User: The target is a SAM domain-containing protein from Panpulmonata.

Target sequence: MSSSNSTRETSSSAGSPTRSQEFDMDVDHGMPRTDPGKWTVIEVYDFIQSMPGCCEYAEEFRSQEIDGQALLLLKEDHLMTAMNIKLGPALKICSKINTLKTDSATS

Starting minibinder: QEASESERERERREFFYLARVLIRIIRRQLRRMGGDGGGRRQREQFKRFIRSMMREMARFEDSEEVREAEREFRELIREIDEAED

Predicted complex (target, then binder):
């Protein structure tokens, strides 16, 4: 009975809480990740999830399979019309995207 | 001039990629609404949005990518119109 703890450790942290890894973009103190245009869908998800006030939209970005290439092309109108994102969050997302573009615009 | 040629090629590639993404998103949104007429205003918004994309696309030189995207846009509009029935 009690040995059921291992029960599938299911209830153990192994199941869902991979906090030891943290998909947190902020841990990159100036270290360039891969080119933002090459981010995977999961990396885009983490990027959106990390923004205050925008985390509720991260699942929609994942569900719509938005990768870094698409992310860098999205504008407010696309976010609001096609993805039904509210104006405030849409502006914040676009502002962060512009920051990514500025960093990668070195010729 | 040199910037305009290279920039136009990049803009074309980016537009085509974005168009494919937006087409996918709109199709999924249409499926979420079902086919039974709910969301008529949302469907009209989608049609207007698609037509706007087609107008932007007309600026690019004719190519198979442009023609294929145009066919997909027209098919989406047709799908939306038929779903009203």
């Amino acid at each position: 009975m009690s040995s059921s703890n291992s029960t599938r450790e299911t209830s153990s942290s192994a199941g869902s809480p991979t906090r030891s890894q943290e998909f947190d973009m902020d841990v990159d103190h100036g270290m360039p990740r891969t080119d933002p245009g090459k981010w995977t869908v999961i990396e885009v998800y983490d990027f959106i999830q990390s923004m205050p006030g925008c985390c509720e939209y991260a699942e929609e970005f994942r569900s719509q399979e938005i990768d870094g290439q698409a992310l860098l092309l999205l504008k407010e109108d696309h976010l609001m019309t096609a993805m039904n994102i509210k104006l405030g969050p849409a502006l914040k997302i676009c502002s962060k995207i512009n920051t990514l573009k500025t960093d990668s615009a070195t010729s | 001039q040199e910037a305009s040629e290279s920039e136009r090629e990049r803009e074309r590639r980016e537009f085509f990629y974005l168009a494919r993404v937006l087409i996918r998103i709109i199709r999924r949104q249409l499926r979420r609404m079902g086919g039974d007429g709910g969301g008529r205003r949302q469907r009209e918004q989608f049609k207007r949005f698609i037509r706007s994309m087609m107008r932007e696309m007309a600026r690019f030189e004719d190519s198979e990518e442009v023609r294929e995207a145009e066919r997909e846009f027209r098919e989406l509009i047709r799908e939306i119109d038929e779903a009203e029935d």

All structures and outcomes here are computed predictions, and none has been confirmed by experiment.

What do p.Leu18Ile and p.Gln29Pro do to the binder?

Advisor: This candidate is predicted to bind worse, so the starting design remains the reference. In helix 1, Ile18 keeps leucine's contact with target Leu73 and adds Ala70 and Leu74. Pro29, however, loses glutamine's hydrogen bond to the target's Ala82 backbone, and binder Arg32 loses its salt bridge to target Glu60. Proline may distort the helix.

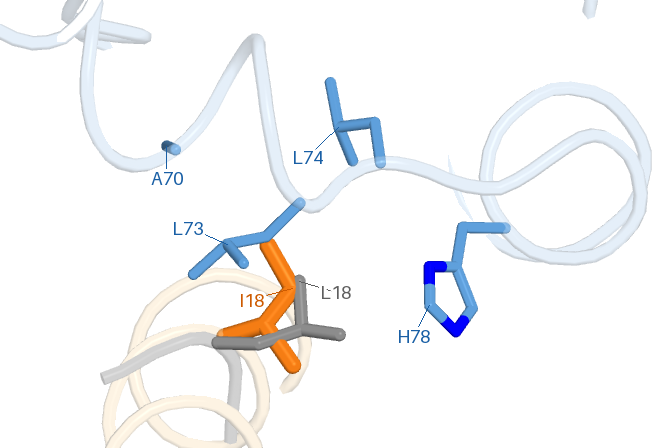
The p.Leu18Ile site beside target Ala70, Leu73, Leu74 and His78, with the old side chain gray, the new one orange and target residues blue. Dashes in these pictures mark polar contacts in a single prediction; only those that persist from model to model count as bonds in the text.

User: What about p.Glu14Arg with p.Val21Ala?

Advisor: Predicted binding is far worse. Glu14 and Val21 rest on target Leu73 and Ala70 respectively, but the candidate has no reliable placement on the target. Either the charge reversal or the smaller hydrophobic side chain could be responsible.

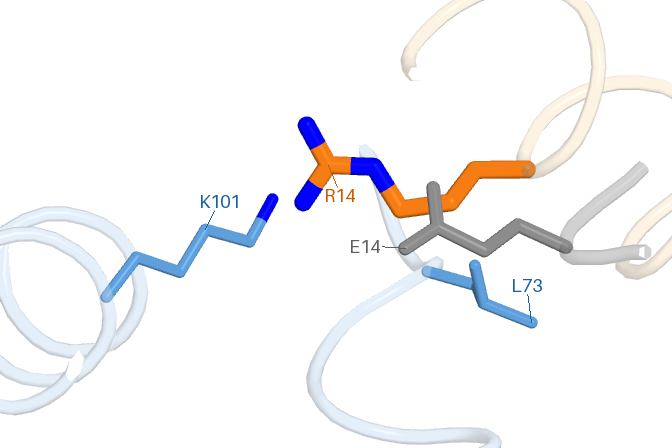
The p.Glu14Arg site with target Leu73 and Lys101.

User: And p.Tyr17Phe with p.Gln42Ile?

Advisor: Predicted binding is about the same, and neither is kept. Phe17 gives up tyrosine's hydrogen bond to target Asp67, but still lies against Gln69 and Ala70 and reaches Leu73, suggesting that the ring matters more than the hydroxyl. In helix 2, Gln42 only grazes target Thr81 and Asn84, and Ile42 makes no lasting contact.

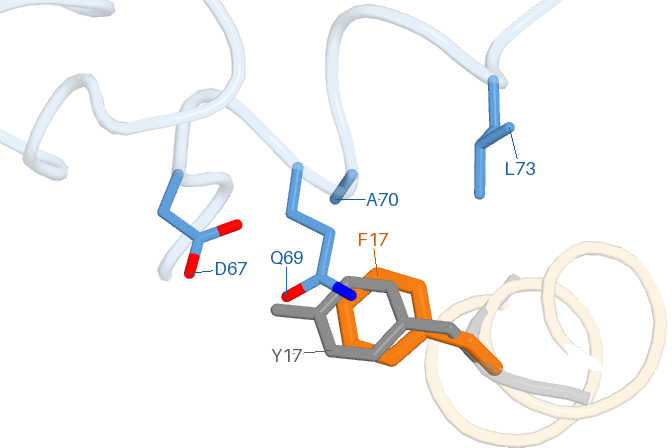
The p.Tyr17Phe site with target Asp67, Gln69, Ala70 and Leu73.

User: How does p.Leu18Ile fare with p.Gln42Arg?

Advisor: The pair is predicted to bind better and becomes the reference. Ile18 adds target Leu74 to its Leu73 contact, and the longer Arg42 settles against target Asn84. Both may improve the fit, although binder Arg24 loses its hydrogen bond to the target's Glu65 backbone.

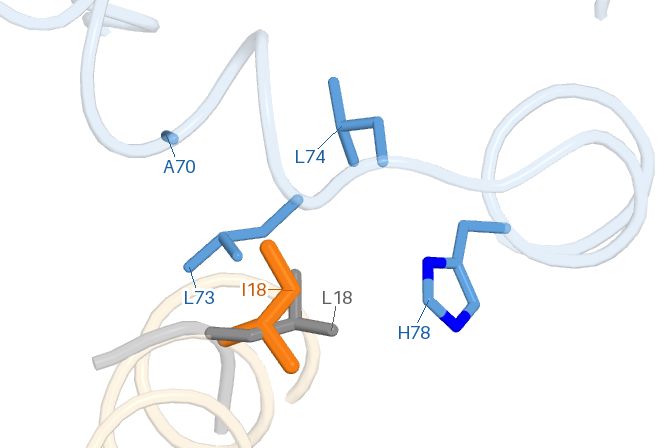
The p.Leu18Ile site with target Ala70, Leu73, Leu74 and His78.

User: What happens with p.Tyr17Val and p.Leu22Pro?

Advisor: The candidate is predicted to bind far worse, and its position on the target is uncertain. Valine removes the ring that covers target Gln69, Ala70 and Leu73, along with the hydroxyl that bonds to Asp67. Proline replaces a leucine resting on target His78 and probably disrupts helix 1.

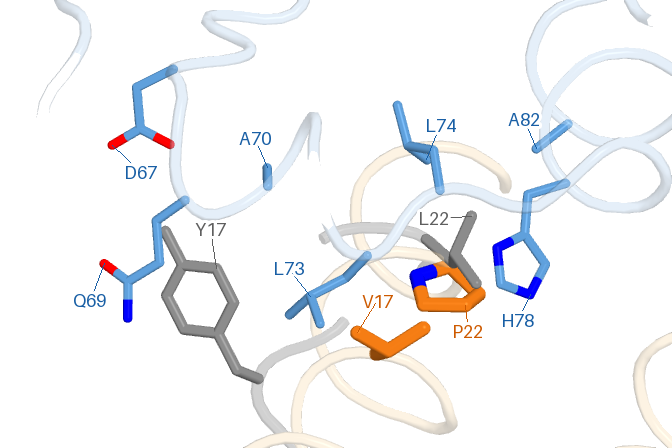
The p.Tyr17Val and p.Leu22Pro candidate overlaid on the earlier design's pose, with target Asp67, Gln69, Ala70, Leu73 and His78.

User: What about p.Glu14Leu and p.Arg32Lys?

Advisor: Together they are predicted to bind worse. Leu14 touches target Leu73 just as glutamate does, so the greasier side chain finds no new partner. Lys32 keeps the salt bridge to target Glu60 but lacks arginine's hydrogen bond to target Ser63, and binder Gln29 lets go of the target's Ala82 backbone. These polar losses may explain the decline.

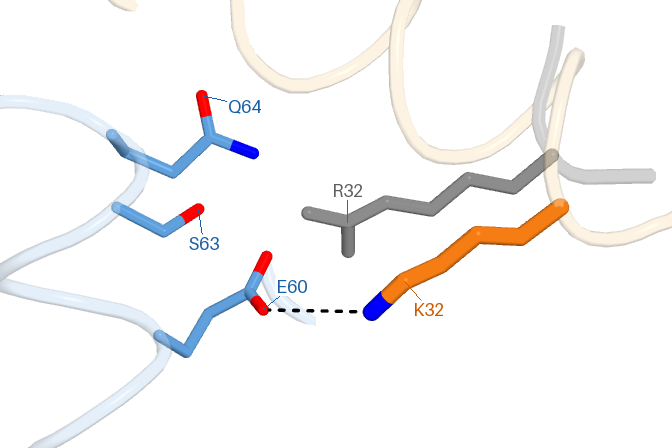
The p.Arg32Lys site with target Glu60, Ser63 and Gln64.

User: And p.Ile26Pro with p.Phe49Leu?

Advisor: Far worse binding is predicted, with no dependable bound arrangement. In the reference, Ile26 meets target Ala82, while Phe49 in helix 2 covers target Asp77, His78 and Thr81. Proline lacks the backbone NH that a helix relies on, making it a plausible cause, though this pair cannot separate the mutations.

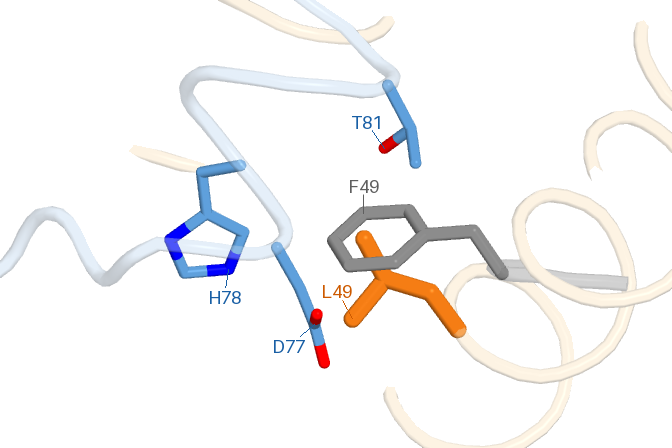
The p.Phe49Leu site with target Asp77, His78 and Thr81.

User: What do p.Glu14Asp and p.Phe49Leu give?

Advisor: They give a candidate predicted to bind better, which becomes the reference. Asp14 retains the negative charge and the contact with target Leu73. Leu49 keeps only target Thr81, and binder Arg42 eases away from target Asn84, so the contacts don't explain the gain. Leucine is evidently tolerated here, which points to Pro26 in the previous candidate.

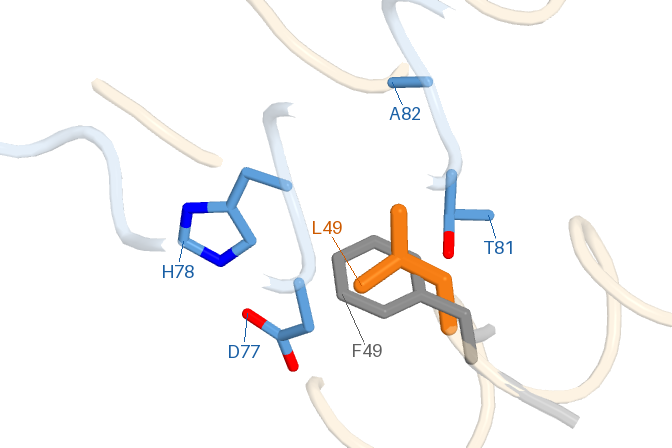
The p.Phe49Leu site with target Asp77, His78, Thr81 and Ala82.

User: How about p.Arg32Lys with p.Gln45Gly?

Advisor: Predicted binding hardly changes, so the reference stays. Lys32 misses arginine's salt bridge to target Glu60, and binder Gln29 loses its bond to the target's Ala82 backbone. Position 45 in helix 2 only brushes target Thr81 either way. The Arg32 bridge therefore seems dispensable in this setting.

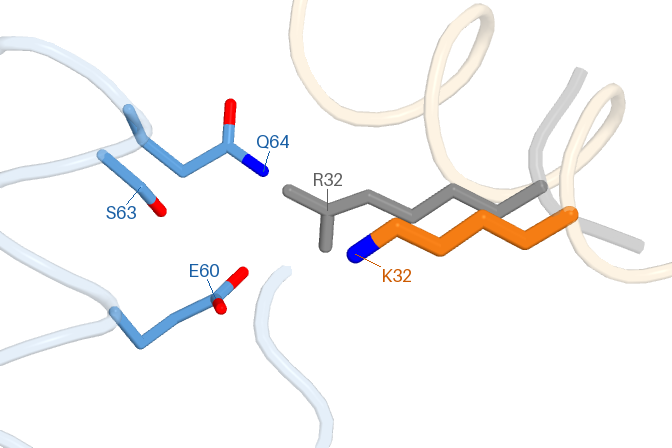
The p.Arg32Lys site with target Glu60, Ser63 and Gln64.

User: And p.Gln29Lys with p.Ser63Val?

Advisor: This candidate is predicted to bind about as well as the reference and is not adopted. Lys29 turns glutamine's hydrogen bond with target Glu60 into a salt bridge and still bonds to the Ala82 backbone. Binder Arg32 loses its own bridge to Glu60, so the exchange may cancel out. Binder position 63, in a loop, makes no steady target contact with either residue.

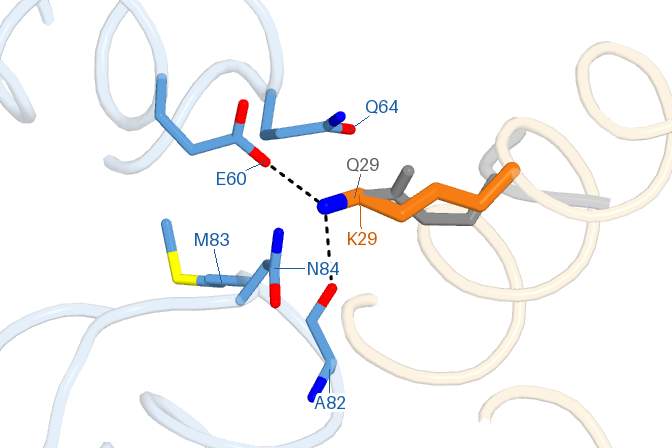
The p.Gln29Lys site with target Glu60, Gln64 and Ala82.

User: What about p.Tyr17Ala and p.Val21Ala?

Advisor: The prediction is for far worse binding. Ala17 merely skims target Leu73, giving up tyrosine's bond to Asp67 and its cover of Gln69 and Ala70. Ala21 loses valine's light touch on target Ile66 and Ala70. Methyl groups probably leave this patch underfilled.

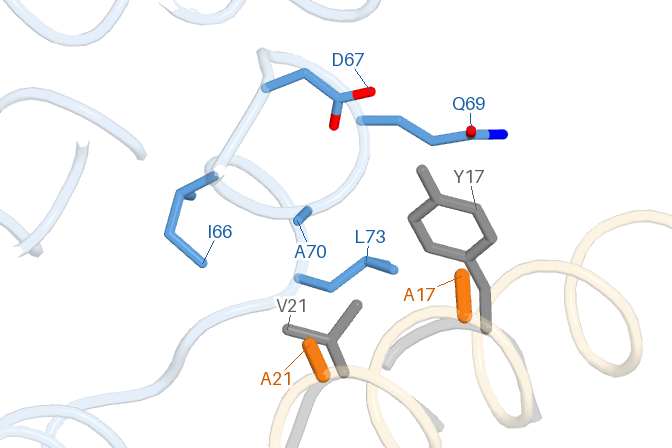
The p.Tyr17Ala and p.Val21Ala sites with target Ile66, Asp67, Gln69, Ala70 and Leu73.

User: What follows from p.Arg42Gln and p.Leu49Trp?

Advisor: This pair is predicted to bind far worse. Where Arg42 only grazes target Asn84, Gln42 hydrogen-bonds to it and to the Thr81 backbone. Trp49 extends beyond leucine's contact with target Thr81 to Asp77, His78 and Ala82, also bonding to Asp77. These richer contacts don't account for the drop, though tryptophan's bulk might strain the fit.

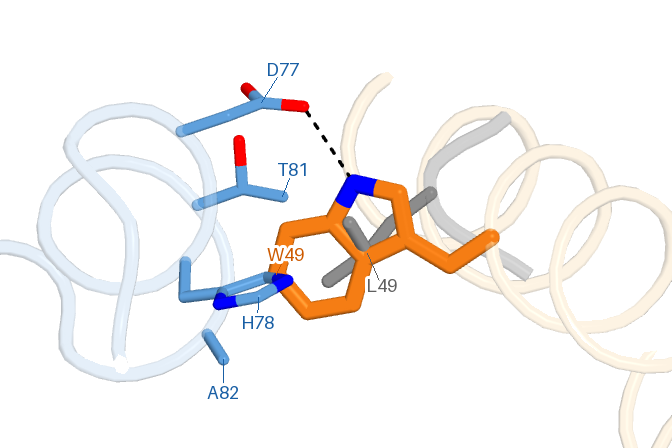
The p.Leu49Trp site with target Asp77, His78, Thr81 and Ala82.

User: And p.Ile25Val with p.Ile26Met?

Advisor: Predicted binding is essentially level, and neither is carried forward. The shorter Val25 keeps target Gln64 and Ala82 but loses Met83. Met26 reaches Ala82, which Ile26 no longer steadily touches, while binder Gln29 loses its bond to that residue's backbone. The gains and losses may balance.

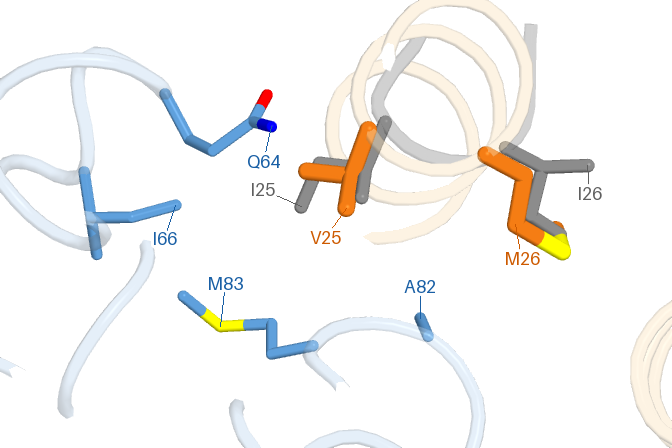
The p.Ile25Val and p.Ile26Met sites with target Gln64, Ile66, Ala82 and Met83.

User: How do p.Tyr17Gln and p.Arg32His do?

Advisor: They are predicted to bind far worse. Gln17 hydrogen-bonds to target Gln69 and touches Leu73, but abandons Asp67 and Ala70. His32 loses arginine's bridge to target Glu60, while binder Arg42 picks up target Thr81 and Asn84. Since that bridge seemed dispensable earlier, the missing ring is the likelier cause.

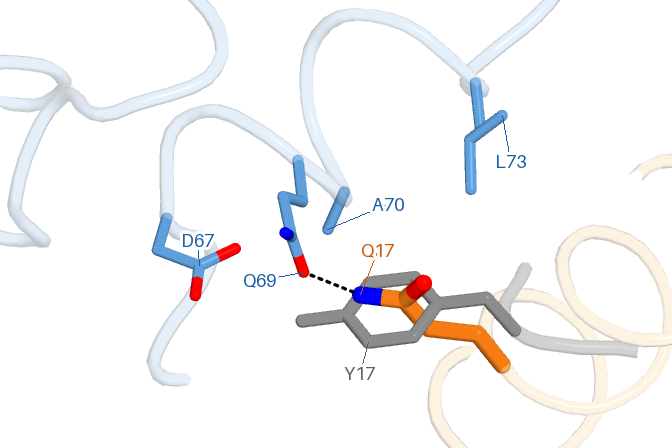
The p.Tyr17Gln site with target Asp67, Gln69, Ala70 and Leu73.

User: What about p.Tyr17Asn with p.Gln29Trp?

Advisor: Binding is predicted to be far worse. Asn17 trades tyrosine's partners for target Leu73 alone, and Trp29 loses glutamine's bonds to target Glu60 and Ala82. Binder Ile18, Arg32 and Phe46 also lose contacts, while Arg42 gains bonds to the target's Thr81 and Ala82 backbone. Such scattered changes suggest that the binder shifts.

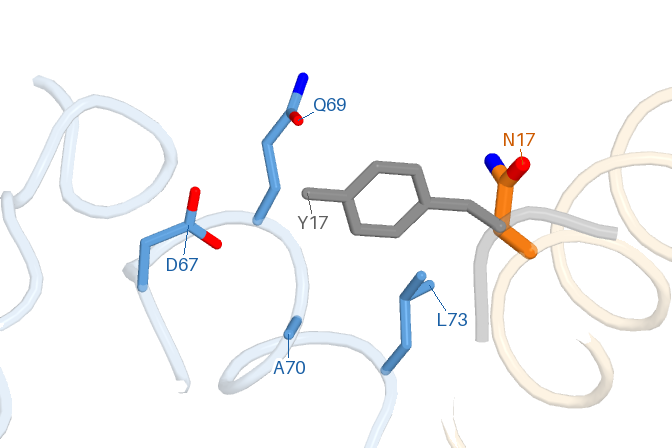
The p.Tyr17Asn site with target Asp67, Gln69, Ala70 and Leu73.

User: And p.Gln29Lys with p.Ala69Val?

Advisor: This candidate is predicted to bind better and becomes the reference. Lys29 again takes over the salt bridge to target Glu60 from binder Arg32 and keeps the bond to the target's Ala82 backbone. Binder position 69, in helix 3, has no steady target contact before or after. The same lysine gave no gain alongside p.Ser63Val, so the contacts don't explain the difference.

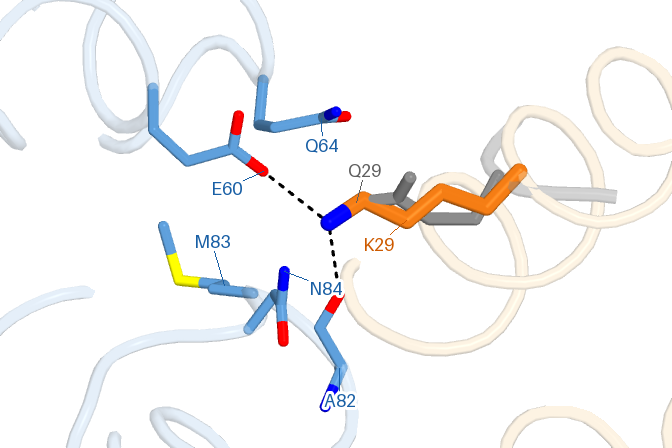
The p.Gln29Lys site with target Glu60, Gln64 and Ala82.

User: Which design is best overall?

Advisor: The current reference, carrying p.Glu14Asp, p.Leu18Ile, p.Gln29Lys, p.Gln42Arg, p.Phe49Leu and p.Ala69Val. It is predicted to bind far better than the starting design, with a confidently modelled interface.

Final sequence: QEASESERERERRDFFYIARVLIRIIRRKLRRMGGDGGGRRRREQFKRLIRSMMREMARFEDSEEVREVEREFRELIREIDEAED

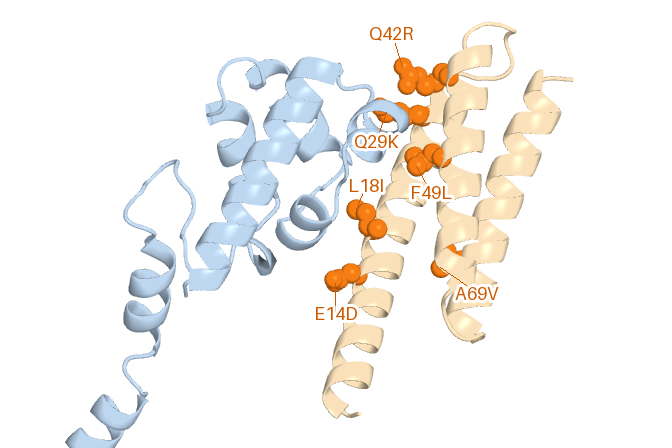
The final complex, with the target pale blue, the binder pale orange and side chains that differ from the start as orange spheres.

User: What does this target want from a binder?

Advisor: The predictions favor a helix presenting an aromatic ring at binder position 17 over target Gln69, Ala70 and Leu73. Hydrophobic Ile18, Leu22 and Ile25 continue the stripe across target Leu74, His78 and Ala82, with acidic Asp14 beside target Leu73.

Positive side chains suit the neighboring acidic patch: binder Arg24 and Arg28 pair with target Glu65, and Lys29 with target Glu60. From helix 2, Arg42 bonds to target Asn84 and the Met80 and Thr81 backbone, while Phe46 and Leu49 rest on Thr81.

The predictions disfavor proline in helix 1 and nonaromatic residues at 17. Candidates with alanine at 21, arginine or leucine at 14, or tryptophan at 29 or 49 are also predicted to bind worse. Because the mutations come in pairs, each of these preferences is an inference.